# Fitting a nanobody to YtxJ

A methionine in a loop of the target, the bacillithiol system protein YtxJ from Carboxydocella, lies against aromatic side chains of a 116-residue nanobody. Beside it are a strand near the target's N-terminus and a glutamate-rich helix. Nothing here comes from a measurement: every structure and outcome is computed.

Target sequence: MGKFIDVMQVEELEEILRQGGKKLFFKHSATCPISARAHQEVEQWLAERGPEQVVYRIVVQAARPVSNRLAEVSGVAHASPQVLWLDGTSPLWHTSHGQITRANLQAHIN

Starting nanobody: EVQLVESGGGQVETGGSLRLSCQASGSFEEIFKVAWFRQRPGKEREFVATIIALYNLITYGSSVKGRFTISRDNAKSTVYLQMNSLKPEDTAVYYCYAQLNIASSWGQGTQVTVSS

Computed backbone of the complex, before any changes:
């Protein structure tokens, strides 16, 4: 099964992005019911993925500078909850709120 | 659940070195993020160093970059922090951190004191 890795510092985000390649980010709001449902959808999807699958999770209330930096470098306006699938800093796909579903992740993340 | 126990703290003179250890119990091989944080007197807890093991990605806080080295030994279930060229401002309680999927664990901390 796949894993969440929390990104808590801008330095961590910048090094992740510097490595290049395709990376999946999830902005999560710990106090928002819509975000809680989105989180469950991502968890269910990860449970079906191989052990190499990573979701970089950003808990916005605890890591606002990381959330802001990600929006800046990707050019994708902030939303919470939000998923971004980037190649380096280039967005391949992103969605937010109720569109964050197990089915949409399965359809777009390869 | 993973329990973390730090050791190796102590008193050292300016310019000296210390190596901190953090022993993990439980499923260490399933821990994909480990880190060190510190809390200096009168300050909030601050980031020191991290390893994201899946990609072997290592990142340091700006105040310690070039002087501190984080490493891990999966066979010994241990995270290390090698601290060189220590300064009085490095005096703090150092905390080990690990993330196991959606949960995280903190150690109880180890005191490092750097004297003039």
């Amino acid at each position: 099964m796949g894993k969440f890795i929390d990104v808590m510092q801008v330095e961590e985000l910048e090094e992740i992005l510097r490595q290049g390649g395709k990376k999946l980010f999830f902005k999560h709001s710990a106090t928002c019911p819509i975000s809680a449902r989105a989180h469950q959808e991502v968890e269910q999807w990860l449970a079906e993925r191989g052990p190499e699958q990573v979701v970089y999770r950003i808990v916005v209330q605890a890591a606002r500078p990381v959330s802001n930096r990600l929006a800046e470098v990707s050019g994708v306006a902030h939303a919470s909850p939000q998923v971004l699938w980037l190649d380096g800093t280039s967005p391949l796909w992103h969605t937010s709120h109720g569109q964050i579903t197990r089915a949409n992740l399965q359809a777009h993340i390869n | 659940e993973v329990q973390l126990v730090e050791s190796g703290g102590g008193q050292v003179e300016t310019g000296g070195s210390l190596r901190l250890s953090c022993q993990a119990s439980g499923s260490f091989e399933e821990i994909f993020k480990v880190a060190w944080f510190r809390q200096r007197p009168g300050k909030e807890r601050e980031f020191v160093a991290t390893i994201i093991a899946l990609y072997n990605l290592i990142t340091y806080g700006s105040s310690v970059k070039g002087r501190f080295t984080i490493s891990r030994d999966n066979a010994k279930s241990t995270v290390y922090l090698q601290m060189n060229s220590l300064k009085p401002e490095d005096t703090a309680v150092y905390y080990c951190y690990a993330q196991l999927n959606i949960a995280s664990s903190w150690g109880q901390g180890t005191q490092v004191t750097v004297s003039s």

Numbering runs sequentially along each chain, without an antibody scheme. That methionine, target M8, meets the binder's F37 and Y97. The binder's CDR3 loop follows the target strand from F4 to D6, CDR2 covers the helix from E11 to Q19, and K33 in CDR1 forms a salt bridge with target E12. Each design is built on, and compared with, the incumbent, the best design so far. All replacements are in the binder.

## I52D + L57T + Y97W

Would you expect I52D + L57T + Y97W to help this binder engage the target? No, it should hinder engagement severely.

In the incumbent, I52 rests on target I5, L57 on the helix at E15, I16 and Q19, and Y97 on target M8. The new design has no reliable pose. Putting polar groups into greasy contacts is a plausible cause, though the larger tryptophan could also contribute.

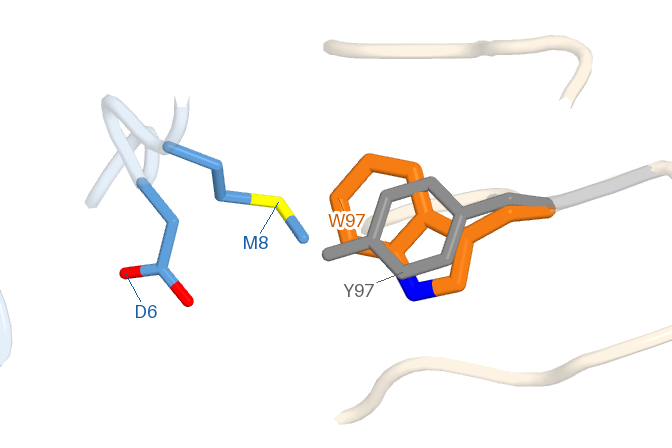
Y97W laid onto the earlier pose near target D6 and M8, with the old side chain gray, the new one orange and target residues blue. Here and below, any dashes link polar atoms that lie close in one sampled model; a bond that most other predictions lack is treated as absent in the text.

## L54R + Y55M + N101Q

Does the L54R + Y55M + N101Q design outperform the incumbent at binding? No, it is predicted to underperform badly.

Binder L54 and Y55 lie against target V54 and Y56, while N101 hydrogen-bonds to the target's F4 backbone. No convincing complex emerges after the replacements. Arginine may be a poor partner for valine, but its effect is not isolated.

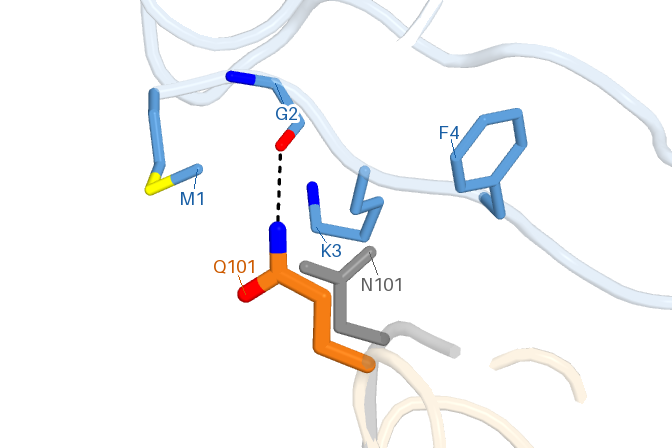
N101Q beside target M1, G2, K3 and F4.

## L54I

Would L54I be a step backward for this binder? No, the prediction is more like standing still.

The CDR2 side chain shifts from target V54 to K3 and I5. Isoleucine is as large and greasy as leucine, and apparently trades one patch for a comparable one. The starting design remains the incumbent.

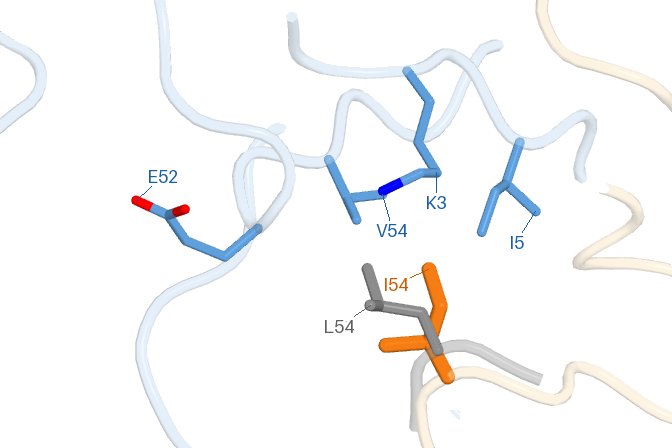
L54I among target K3, I5, E52 and V54.

## F32L + Y55G + I102L

With F32L + Y55G + I102L, is binding tightened or loosened? Tightened, by the look of the model.

L32 keeps phenylalanine's contacts with target K3 and I5, and binder N101 now leans on K3 too. G55 gives up target Y56 and only grazes Q19. L102 loses the packing on target F4 and the backbone hydrogen bond to R57, merely brushing E43. These contacts hardly explain a gain, but all three replacements are carried forward.

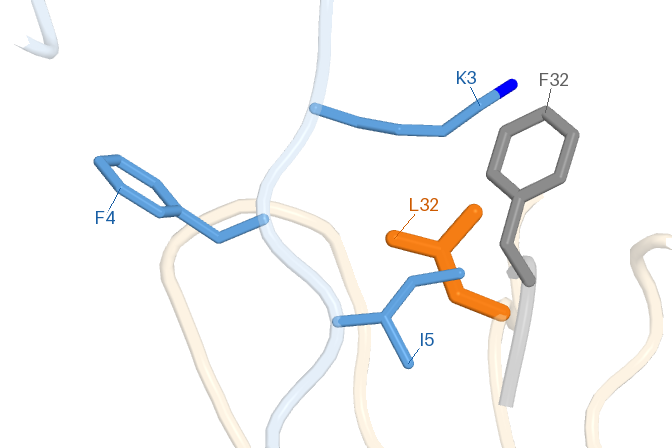
F32L beside target K3, F4 and I5.

## L32I + G55E + T59N

Is the L32I + G55E + T59N design's binding stronger or weaker? Much weaker, as modelled.

The incumbent sets L32 on target K3 and I5, G55 near Q19, and T59 against E11 and E15. This design cannot be placed with confidence. Glutamate adds negative charge near an acidic helix and asparagine lacks threonine's methyl group; either might matter.

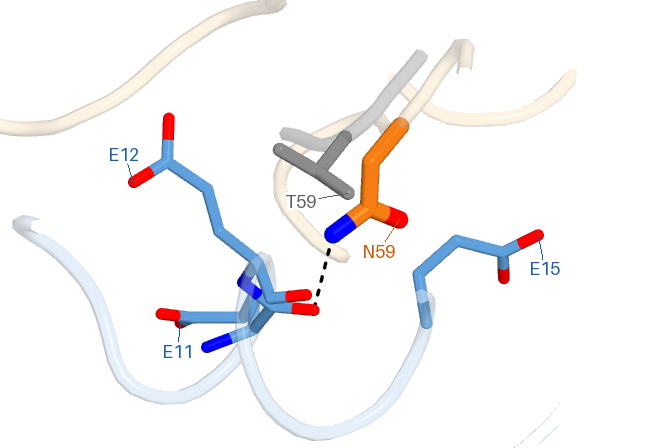
T59N facing target E11, E12 and E15.

## L57F + N101D

Does binding rise after L57F + N101D? No, predicted binding stays flat.

F57 keeps target I16 and Q19 but exchanges E15 for Y56. D101 swaps the hydrogen bond to the target's F4 backbone for a salt bridge with K3, and binder T59 picks up target E12. Gains and losses may cancel, and neither replacement is kept.

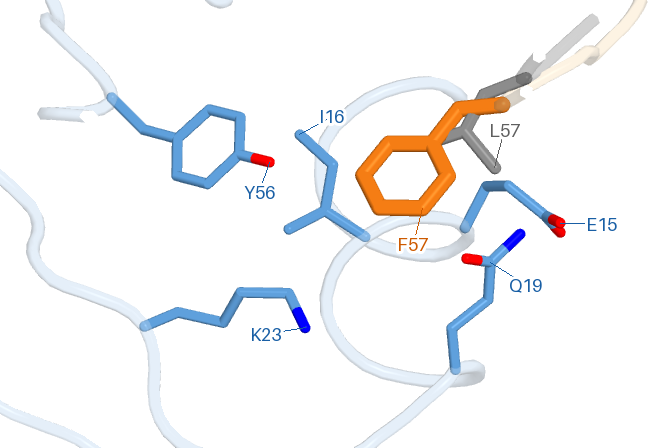
L57F with target E15, I16, Q19, K23 and Y56.

## Y97H + Q99R

Should Y97H + Q99R help the binder engage the target? No, it is expected to hinder engagement greatly.

In CDR3, Y97 covers target M8. Q99 packs against target I5 and D6, hydrogen-bonding to the F4 and D6 backbone and to the D6 side chain. Neither new residue can be located in a trustworthy complex. Arginine might seem suited to an aspartate, but its side chain cannot both donate and accept hydrogen bonds as glutamine's does. Histidine also offers the methionine less nonpolar surface.

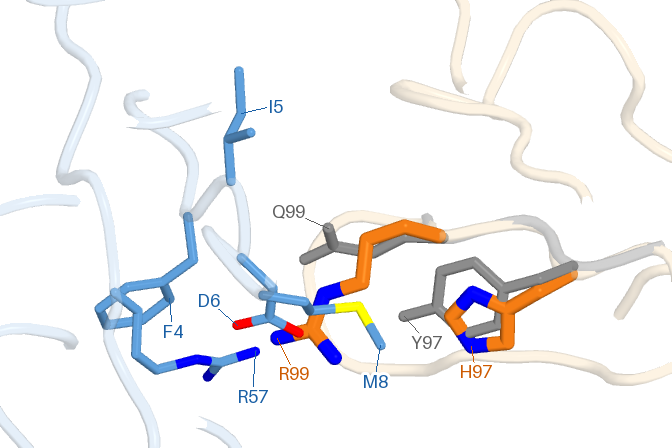
Q99R and Y97H laid onto the earlier pose, with target F4, I5, D6, M8 and R57.

## L102Y

Does the L102Y design outperform the incumbent? No, they are predicted to bind alike.

Leucine skims target E43, and tyrosine skims M1 instead, while binder T59 gains contact with target E12. Position 102 seems too peripheral here for the ring to add much. The incumbent stays.

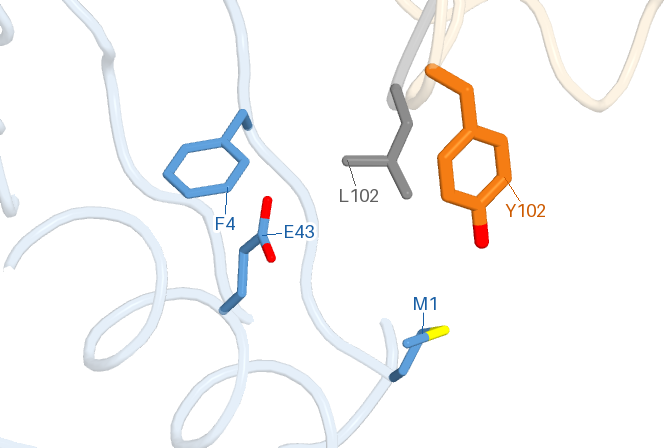
L102Y near target M1, F4 and E43.

## L57Q + T59F

Would L57Q + T59F be a step backward? Yes, computed binding worsens sharply.

F59 leaves target E11 and takes over leucine's place on E15, I16 and Q19, while Q57 hydrogen-bonds to target Y56. The binder's framework gains contacts, including a salt bridge from K65 to target E15. However, L32 loses target I5, T50 its packing on E12, and Q99 a hydrogen bond to D6. The binder appears to shift at the expense of its central grip.

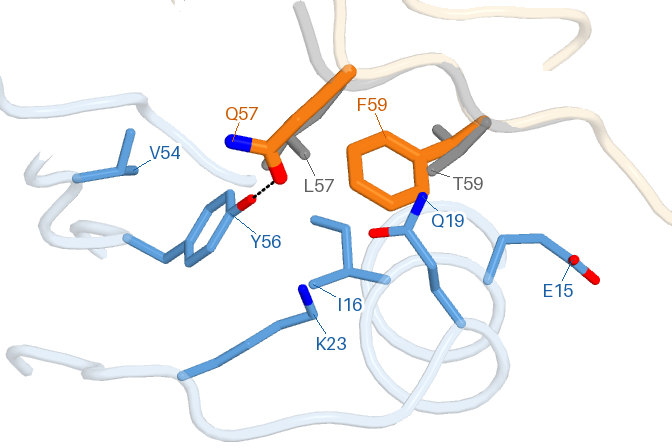
T59F and L57Q, with the old binder laid onto the new pose, near target E15, I16, Q19, K23, V54 and Y56.

## T50R + T59N

Does T50R + T59N tighten or loosen binding? It loosens it considerably, going by the prediction.

T50 hydrogen-bonds to and packs against target E12, and T59 rests on E11 and E15. With both replaced, no dependable pose is found. Arginine complements these acids in charge but may be too long for the space, especially with binder K33 already at E12. T59N has now appeared in two poor designs, though never alone.

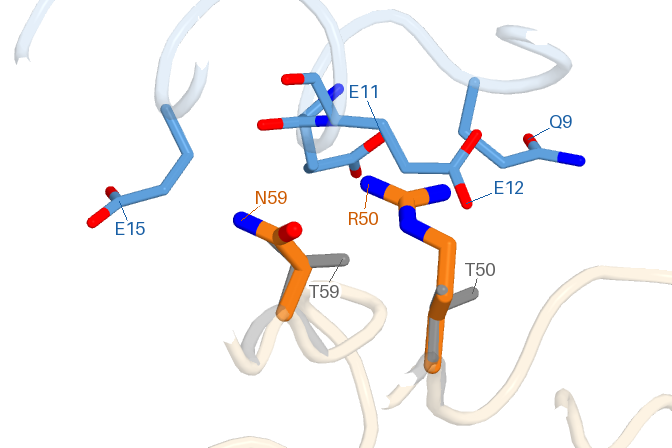
T50R and T59N laid onto the earlier pose, facing target Q9, E11, E12 and E15.

## L32I

Which word fits the L32I design's binding, stronger or weaker? Neither; it is predicted to be about equal.

Isoleucine covers target K3 and I5 as leucine does, although binder L54 slips off target V54. Leucine is retained. This tolerance suggests that the trouble with L32I + G55E + T59N involved the other replacements.

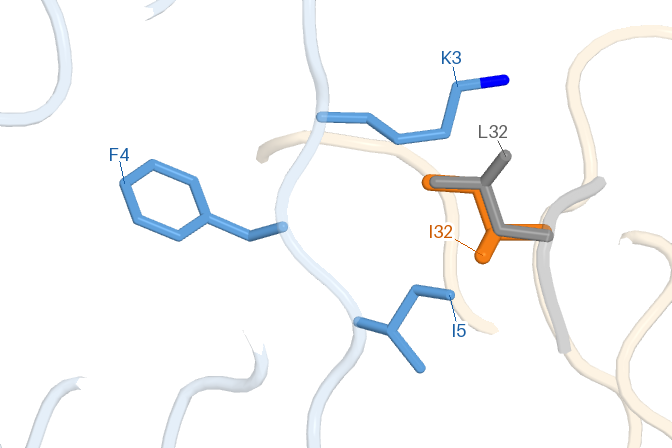
L32I against target K3, F4 and I5.

## L54I + G55N

Does binding rise after L54I + G55N? Yes, it is predicted to rise.

Position 54 keeps target V54 and trades I5 for E52. Where glycine scarcely reached target Q19, asparagine hydrogen-bonds to it, and binder T59 adds contact with target E12. L54I was neutral in the starting design, which hints at asparagine or the combination as the cause. This design becomes the incumbent.

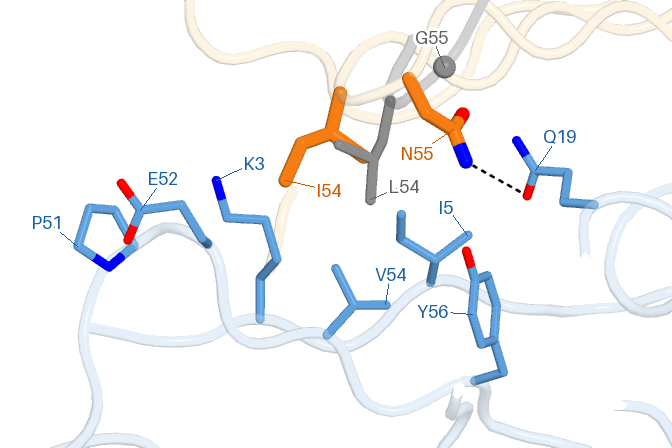
L54I and G55N with target K3, I5, Q19, P51, E52, V54 and Y56.

## A53F

Would you expect A53F to help engagement? Yes, it should help.

Neither alanine nor phenylalanine holds a lasting contact with the target. Binder I52 even loses target I16, and N55 its hydrogen bond to Q19, so that bond looks dispensable. The contacts leave the gain unexplained, though the ring might support the shape of CDR2. A53F is carried forward.

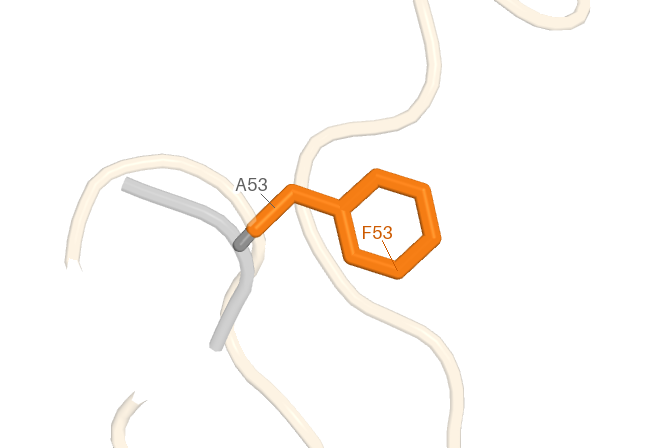
A53F, with no target residue close enough to be drawn.

## N101R + L102Y

Does the N101R + L102Y design outperform the incumbent? Yes, its predicted binding is better.

Asparagine's hydrogen bond to the target's F4 backbone gives way to arginine's bond to the G2 backbone and packing on M1. Y102 lightly touches target M1 as well as E43, and binder I54 gains target K3. Since L102Y alone was neutral earlier, arginine's reach toward the N-terminus is the likelier cause. Both replacements are kept.

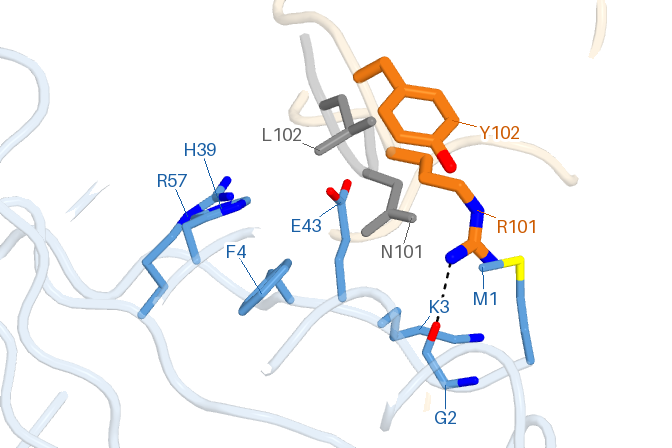
N101R and L102Y with target M1, G2, K3, F4, H39, E43 and R57.

## I58K

Would I58K set this binder back? No, the model has it holding its ground.

Like isoleucine, lysine only brushes target E15, forming no salt bridge. Binder N55 regains its hydrogen bond to target Q19, while I54 loses target K3. An opposite charge nearby apparently achieves little without close contact, and the incumbent stands.

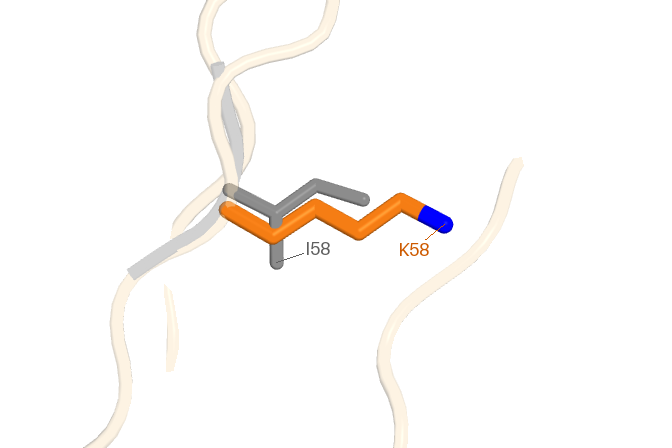
I58K, with no target residue near enough to appear.

## I54R + R101D

With I54R + R101D, is binding tightened or loosened? Greatly loosened, it appears from the model.

The incumbent's I54 sits against target K3, E52 and V54, and its R101 holds M1 and G2. The new design lacks a credible pose. Aspartate at 101 was tolerated in an earlier setting, whereas both designs with arginine at 54 fare badly. Suspicion falls on that arginine, though losing R101 may also cost something.

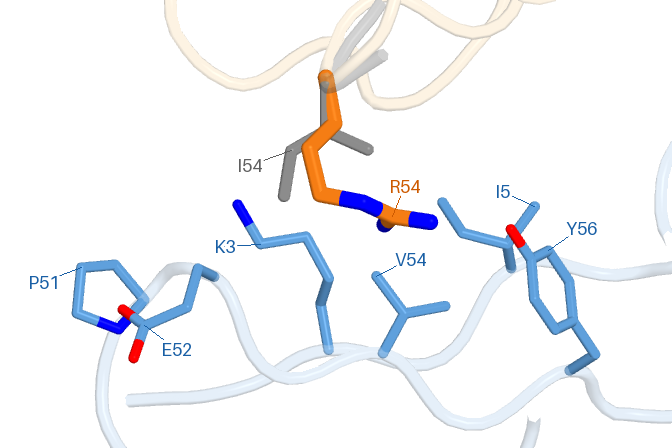
I54R laid onto the earlier pose among target K3, I5, P51, E52, V54 and Y56.

## I54Y + T59Y + Q99F

Does I54Y + T59Y + Q99F make binding stronger or weaker? Far weaker, by prediction.

Rings replace I54 on target K3, E52 and V54, T59 on the helix glutamates, and Q99 on the strand. No pose is convincing. Phenylalanine cannot make glutamine's side-chain hydrogen bonds, and the tyrosines may crowd their sites, but the effects cannot be separated.

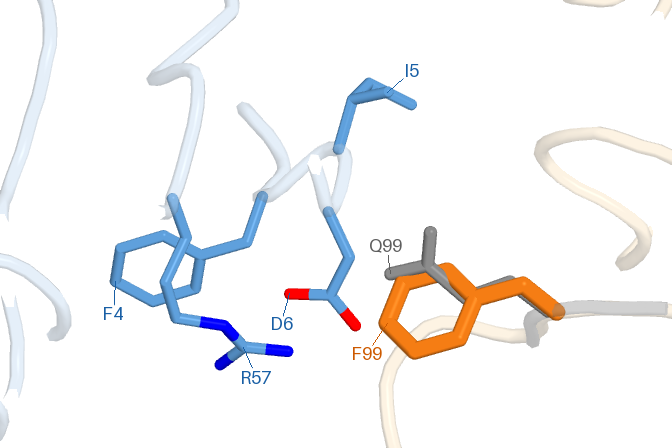
Q99F laid onto the earlier pose beside target F4, I5, D6 and R57.

## L57F

Does binding rise after L57F? No, it is computed to fall steeply.

Phenylalanine contacts the same target residues as leucine, E15, I16 and Q19, and binder I54 loses target K3. That says little about so large a drop. L57F was neutral alongside N101D, so either that partner compensated or the since-altered CDR2 accommodates the ring less well.

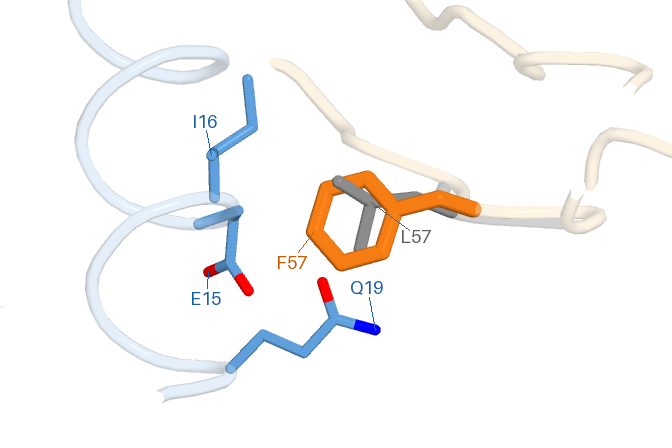
L57F against target E15, I16 and Q19.

## T59D + Y102W

Would you expect T59D + Y102W to help the binder engage the target? No, it should be a serious hindrance.

T59 lies among target E11, E12 and E15, while Y102 just reaches M1 and E43. The new design yields no reliable complex. Repulsion between aspartate and the glutamates is the readiest explanation, although tryptophan is not tested alone.

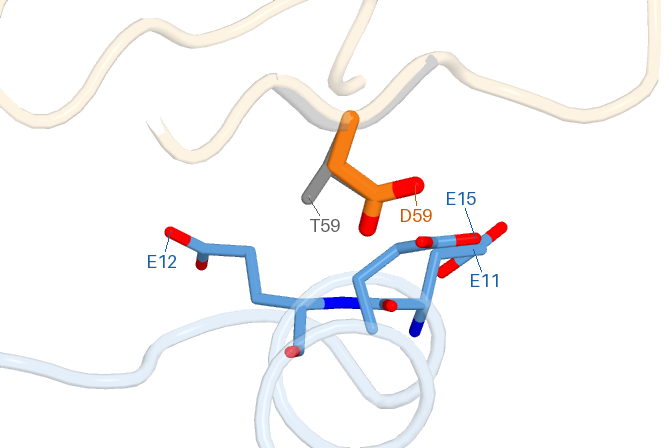
T59D laid onto the earlier pose, facing target E11, E12 and E15.

## What this target wants

The best design carries F32L + A53F + L54I + Y55N + N101R + I102Y relative to the start. It is predicted to bind far better, with a confidently modelled interface.

Final nanobody: EVQLVESGGGQVETGGSLRLSCQASGSFEEILKVAWFRQRPGKEREFVATIIFINNLITYGSSVKGRFTISRDNAKSTVYLQMNSLKPEDTAVYYCYAQLRYASSWGQGTQVTVSS

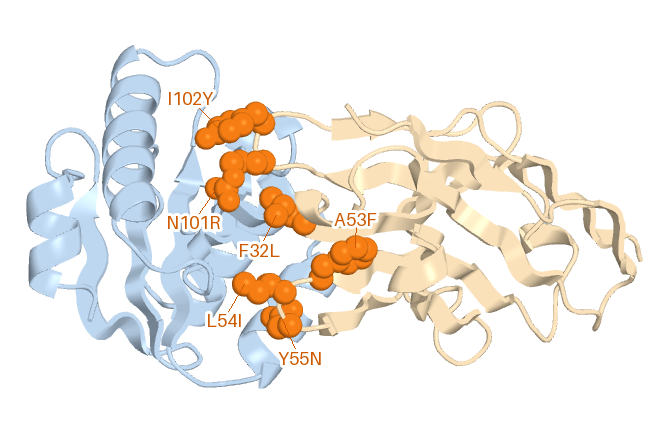
The final complex, with the target pale blue, the binder pale orange and side chains that differ from the start as orange spheres.

Along the target's N-terminal strand, the predictions favor glutamine at binder position 99 for hydrogen bonds to F4 and D6, and probably arginine at 101 to reach M1 and G2. They favor aliphatic residues at 32, 52 and 54 over target K3, I5 and V54, with aromatic F37 and Y97 on target M8 and F47 on Q9. Phenylalanine at 53 helps without steady contact.

On the helix, the favored arrangement keeps the binder's K33 paired with target E12, compact threonines at 50 and 59, and leucine at 57 over target I16. Position 58 tolerates lysine, and 102 either leucine or tyrosine.

The predictions argue against phenylalanine at 57 in the final setting. Less certainly, because these replacements come in groups, they discourage arginine at 54, polar residues at 52 and 57, added bulk or acid facing the helix glutamates, and any disturbance of Y97 or Q99.